The target was the Brix domain of ribosome production factor 1 from Saccharomyces cerevisiae.

Target sequence: PKIFLTTNVNAKKSAYEFANILIEILPNVTFVKRKFGYKLKEISDICIKRNFTDIVIINEDKKKVTGLTFIHLPEGPTFYFKLSSFVEVKKIVGHGRPTSHIPELILNNFQTRLGQTVGRLFQSILPQNPDIEGRQVITLHNQRDYIFFRRHRYVFKDNERVGLQELGPQFTLKLKRLQRGIKE

Starting minibinder sequence: GLEEELKRYLRILKATEKRLEEAIEEARRRGSRSAASKNRQLRIIISIPIVKMHIRRARKRIREERRRQ

Predicted complex (target, then binder):
Amino acid sequence: PKIFLTTNVNAKKSAYEFANILIEILPNVTFVKRKFGYKLKEISDICIKRNFTDIVIINEDKKKVTGLTFIHLPEGPTFYFKLSSFVEVKKIVGHGRPTSHIPELILNNFQTRLGQTVGRLFQSILPQNPDIEGRQVITLHNQRDYIFFRRHRYVFKDNERVGLQELGPQFTLKLKRLQRGIKE
Amino acid sequence: GLEEELKRYLRILKATEKRLEEAIEEARRRGSRSAASKNRQLRIIISIPIVKMHIRRARKRIREERRRQ
Repeated sequence: PKIFLTTNVNAKKSAYEFANILIEILPNVTFVKRKFGYKLKEISDICIKRNFTDIVIINEDKKKVTGLTFIHLPEGPTFYFKLSSFVEVKKIVGHGRPTSHIPELILNNFQTRLGQTVGRLFQSILPQNPDIEGRQVITLHNQRDYIFFRRHRYVFKDNERVGLQELGPQFTLKLKRLQRGIKE
Repeated sequence: GLEEELKRYLRILKATEKRLEEAIEEARRRGSRSAASKNRQLRIIISIPIVKMHIRRARKRIREERRRQ
């Protein structure tokens, strides 16, 4: 994938901090600050001409990231997720430090028809060529329409257990809108 | 050899998976709705697919080792 990442107009520090997380996680990202005066249709047309496959928009309100929009180019679909329960890495007690290894992706409980559609989105946008030796994993766990994002390093302990060290961040997504087109 | 070590590793992974599945069933049977219980359940839920992923890899590596011989 070739991903165009931007924010809402007049985004503040929290949106840019979240953008840095997405740049680290998503493959082949170009981040561009949102320019005043450009409508989404205009941005989409430019991105199509430049062979972008997807647009990701960080929505911020009152200095807080509140949503993520994923647009598949050239003709959709478009997904809007409400984002909640954000916990930044530095606030996670005992967190580890991620390495440059590409993490593995685990999608849990995306079995329903809608779940499969959402799962295909995440599988298309998140890295597909993991570095197994890094033992890093991104988990998206869907429970009752809430999707929990977690990132860990794992180790097998004493032939009996899986040790998980959290790398962060934590956040929760809930699908609020799914549209066939780019935007209505 | 390498094949025997991979088979031993596979047996350990399968035992680990079984134990984790039993643990999540026990946690669900207890019925606690506390935040701590839900966090413990989430860690088990995350661990199971990690083990399954490595089971698949161990099987693939065994097949590859047999082909090389």

All structures and binding outcomes here were computed, and none was tested by experiment.

In trial 1, T16V probably weakened the predicted interaction with the target. Threonine and valine at this site in the binder's first helix both rested against target E160. Losing a hydroxyl beside a charged residue may have been unfavorable, but the contacts showed no clear cause. The starting design remained the template, the best design so far and the basis for the next trial.

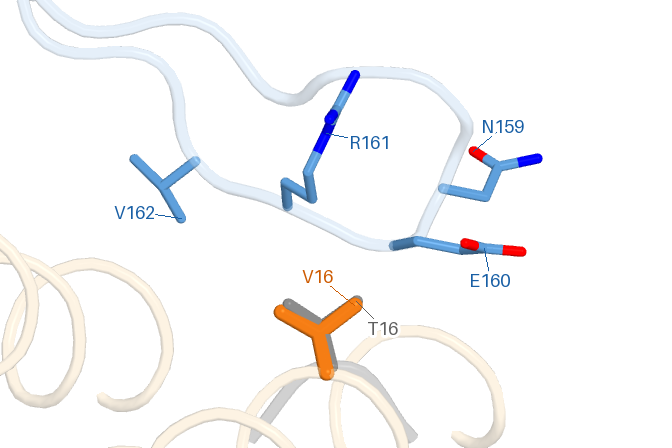
T16V, with the old side chain in gray, the new one in orange, and target N159, E160, R161 and V162 in blue. Dashes in these pictures mark polar contacts in a single prediction; some don't hold up in repeat predictions, and the text doesn't count them.

Trial 2, R30S, was flagged for a large gain in predicted affinity and became the template. Neither residue at this first-helix position made lasting contact with the target. Elsewhere, binder R8 gained hydrogen bonds to target N159 and the F156 backbone, while binder L13 left F156. The benefit was presumably indirect, perhaps through a change in how the helix sat.

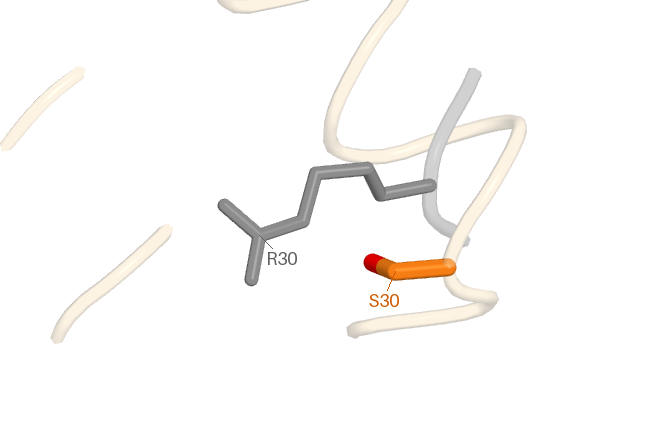
R30S, with the old binder laid onto the new pose and no target residue near enough to draw.

Trial 3 put R8G/I12T/N39D/R67A on the binder, and computed binding stayed about level with the template, which was kept. In the first helix, glycine gave up the hydrogen bonds of R8, while T12 formed new ones to the backbone of target N159 and E160. In the second, D39 brought a negative charge near target E166, and position 67 stayed out of contact. Gains and losses may have cancelled.

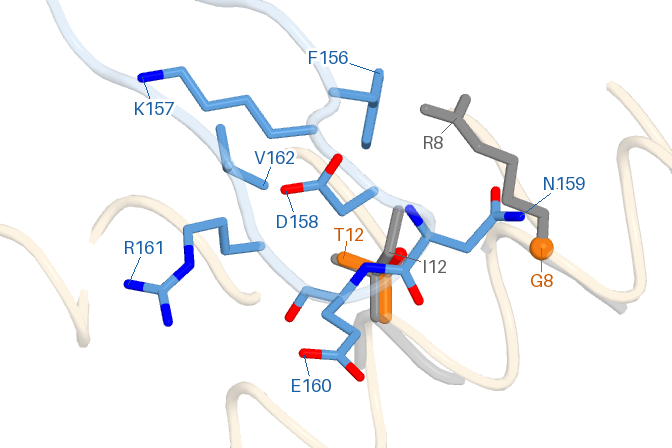
I12T and R8G beside target residues F156 through V162.

Under K7R/S32D/S37A/P49L, in trial 4, the modelled interface became stronger, and all four substitutions were carried forward. Only position 49, in the second helix, touched the target steadily: proline had met I106, and leucine reached N108 as well. Leucine offers a longer nonpolar side chain and suits a helix better than proline, although no substitution could be credited separately. The first helix also traded contacts, as R8 lost its hydrogen bonds, L13 returned to target F156, and T16 met target E160 and R161.

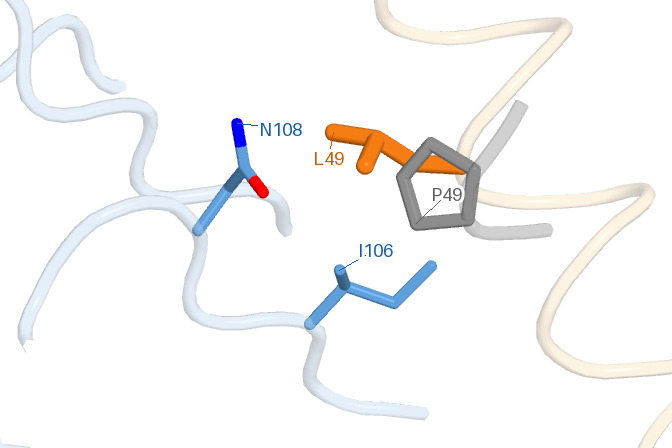
P49L beside target I106 and N108.

Given K18R in trial 5, the binder was expected to bind about as before, and the template stood. The swap preserved a positive charge at a first-helix site that did not engage the target with either residue, which plausibly explained the lack of effect.

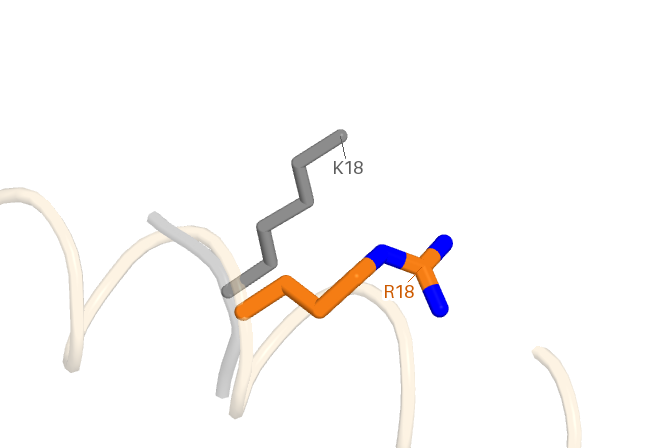
K18R, with no target residue close enough to appear.

In trial 6, the predicted interaction benefited slightly from V51A, which joined the template. Valine in the second helix had only grazed target F156 and V162, and alanine had no lasting contact. Binder Y9 now lay against F156 and binder R8 regained its hydrogen bonds, while L13 and T16 lost their target contacts. The smaller side chain may have let the first helix settle differently.

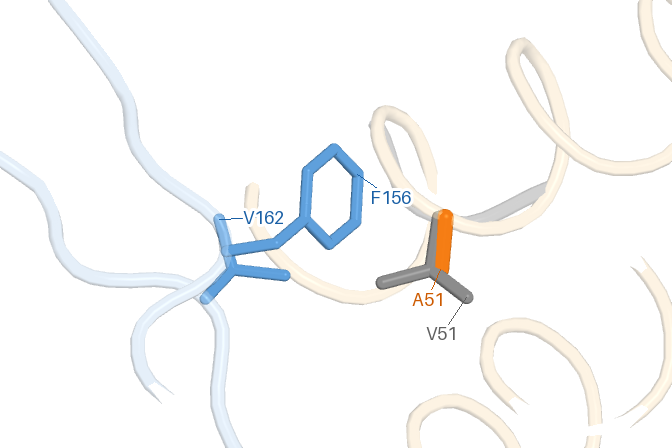
V51A beside target F156 and V162.

Trial 7, R8G/L10Q/I12T/K52Q, registered as roughly neutral for predicted affinity and was not adopted. As in trial 3, the hydrogen bonds of binder R8 disappeared and T12 bonded to the backbone of target N159 and E160. Binder R19 also lost its salt bridge to E160. Positions 10 and 52, one in each helix, stayed clear of the target. The threonine's bonds may again have offset the losses.

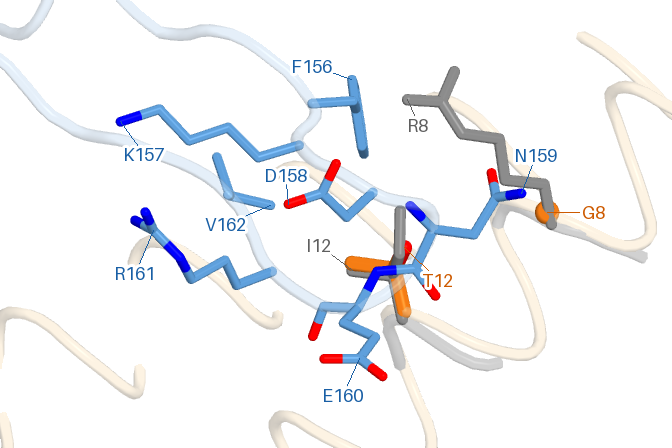
I12T and R8G with the target segment from F156 to V162.

Trial 8 placed I12T alone on the binder, and computed binding fell slightly below that of the template, which was retained. Isoleucine had nestled against target F156, N159, E160 and R161, but this threonine held no steady contact, and binder R8 and Y9 lost contacts too. Its backbone hydrogen bonds in trials 3 and 7 therefore seemed to depend on accompanying substitutions, perhaps the shared R8G.

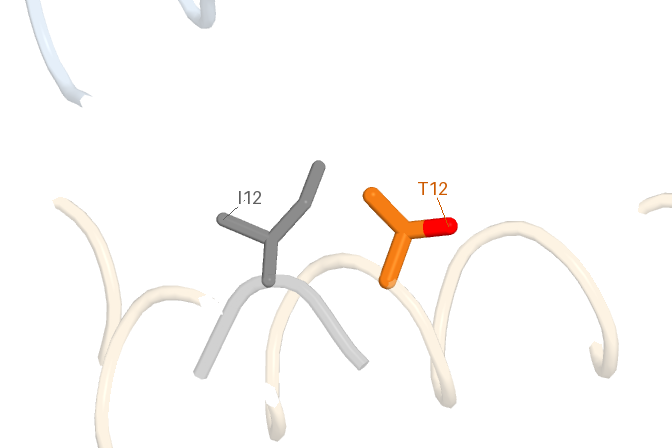
I12T, with the old binder superimposed on the new pose and no target residue within drawing range.

Under R11Q/I12N/R19H/L42Q, in trial 9, the modelled interface became weaker, and the set was dropped. In the first helix, Q11 lost a marginal contact with target N159, N12 hydrogen-bonded to N159 but lacked isoleucine's broad packing, and H19 gave up arginine's salt bridge and backbone hydrogen bond to target E160. In the second, L42 had lain against target H141, F148 and R150, whereas glutamine only hydrogen-bonded to R150. The new polar contacts apparently did not repay these losses, though the blame could not be apportioned.

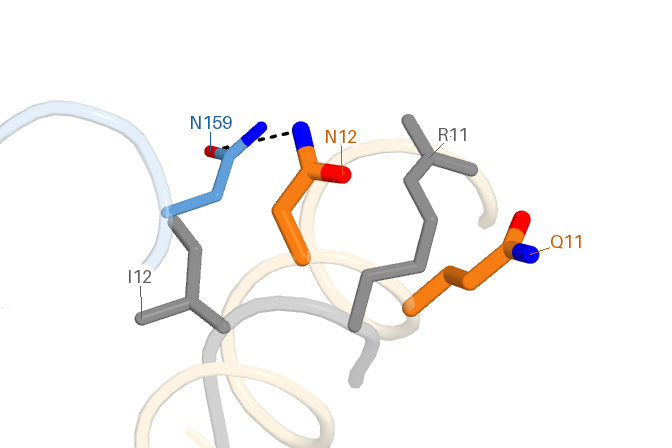
I12N and R11Q near target N159, with the old binder laid onto the new pose.

Given Y9I in trial 10, the binder was expected to bind far worse, so the template kept its tyrosine. That first-helix ring had rested on target F156. With isoleucine, the binder could not be placed reliably, leaving no new contacts to interpret. A shorter, branched side chain may have been unable to replace the packing between aromatic rings.

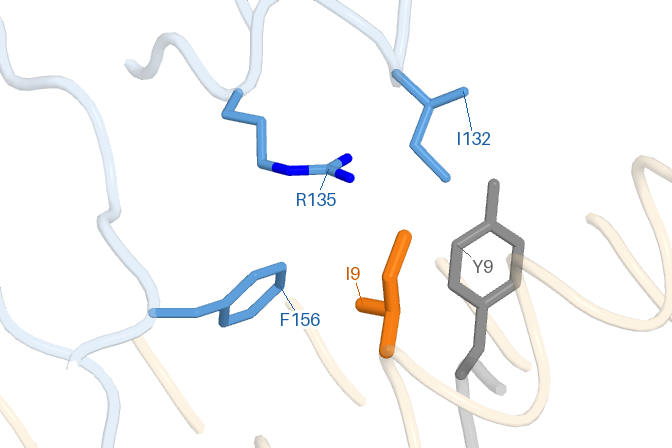
Y9I with target I132, R135 and F156, the old binder overlaid on the new pose.

In trial 11, the predicted interaction was essentially unaffected by L49G, and leucine stayed. Glycine merely brushed target I106, where leucine had covered both I106 and N108. New hydrogen bonds from binder R11 and I12 to target N159 may have compensated, although other contacts were lost. This tolerance suggested that any contribution of P49L in trial 4 owed more to removing proline than to adding bulk.

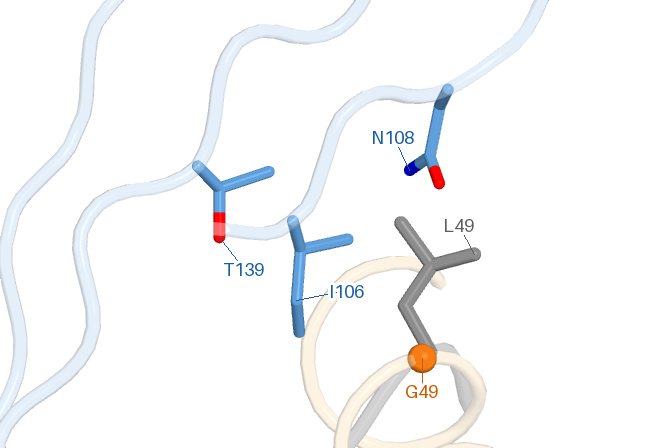
L49G beside target I106, N108 and T139.

Trial 12, R8F, showed no clear change in predicted affinity and left the template as it was. Arginine had hydrogen-bonded to target N159 and the backbone of F156 and D158, whereas phenylalanine leaned on F156 and K157. Packing seemed able to stand in for polar contacts at this position.

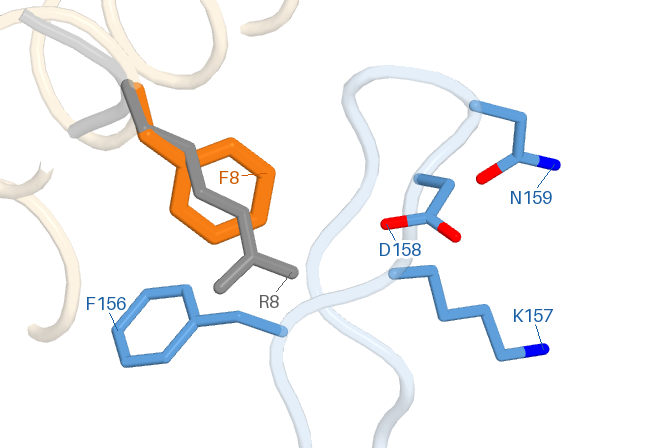
R8F beside target F156, K157, D158 and N159.

Under Y9W, in trial 13, the modelled interface weakened, and the substitution was discarded. Tryptophan kept the contact with target F156 and added V162, but binder R8 lost hydrogen bonds, binder I12 left target R161, and binder K38 came near the like-charged target R144. Taken with Y9I, this suggested that the site preferred an aromatic ring, but that a larger one disturbed its neighbors.

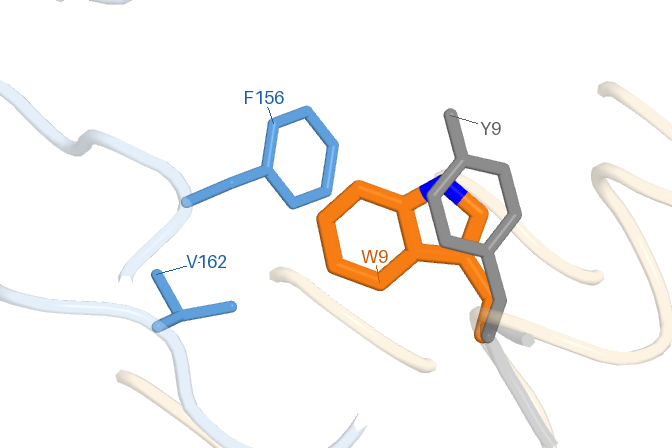
Y9W beside target F156 and V162.

Given M53Y in trial 14, the binder was expected to bind far worse, and methionine was retained. In the second helix, M53 had fitted against target E104 and I106. Tyrosine instead pressed against target Y154 and hydrogen-bonded to it, with the binder in a different pose. The rigid ring may not have fitted the space occupied by flexible methionine.

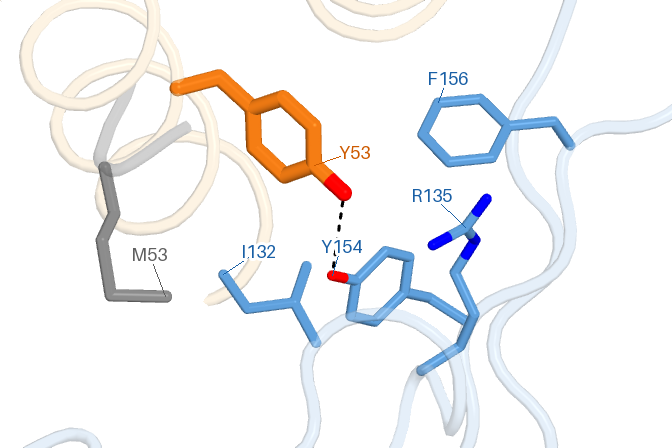
M53Y with target I132, R135, Y154 and F156, the old binder laid onto the new pose.

The best design overall was the template from trial 6, carrying K7R/R30S/S32D/S37A/P49L/V51A. It was predicted to bind far better than the starting design, and its interface was modelled with confidence.

Final sequence: GLEEELRRYLRILKATEKRLEEAIEEARRSGDRSAAAKNRQLRIIISILIAKMHIRRARKRIREERRRQ

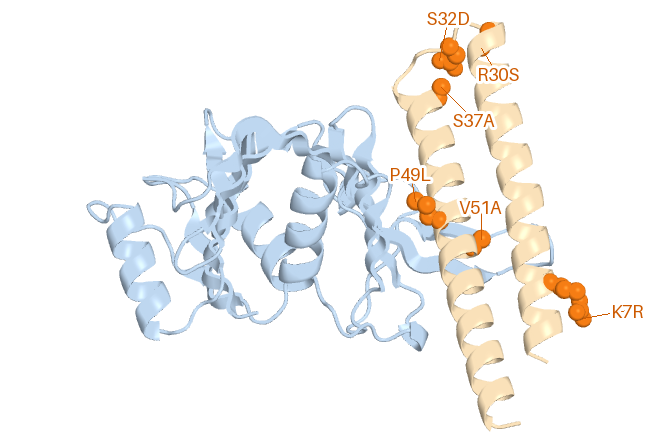
The final complex, with the target in pale blue, the binder in pale orange, and side chains that differ from the start as orange spheres.

The predictions favored a binder that laid nonpolar side chains from its second helix across the target's strands. Binder L42 and I45 met target H141; I46 met T139, R150, H152 and L164; I50 met V137, Y154, F156 and V162; and flexible M53 met E104 and I106. Around them, binder N39, R43 and H54 hydrogen-bonded to target R150, the L164 backbone and Y154, respectively, and binder R57 formed a salt bridge with target E104. Most of these positions were never varied, so their roles rested on the model alone.

On the first helix, the predictions favored tyrosine at position 9 against target F156 and, more mildly, isoleucine at 12 against the adjoining target loop. Binder R19 paired with target E160, though several variants lost that salt bridge at no clear cost. Position 8 accepted arginine or phenylalanine, and position 49 leucine or glycine. Small residues were favored at 30 and 51, despite making no steady contact. The changes to avoid, by these predictions, were isoleucine or tryptophan at 9, tyrosine at 53, the combined polar substitutions at 11, 12, 19 and 42, and probably valine at 16.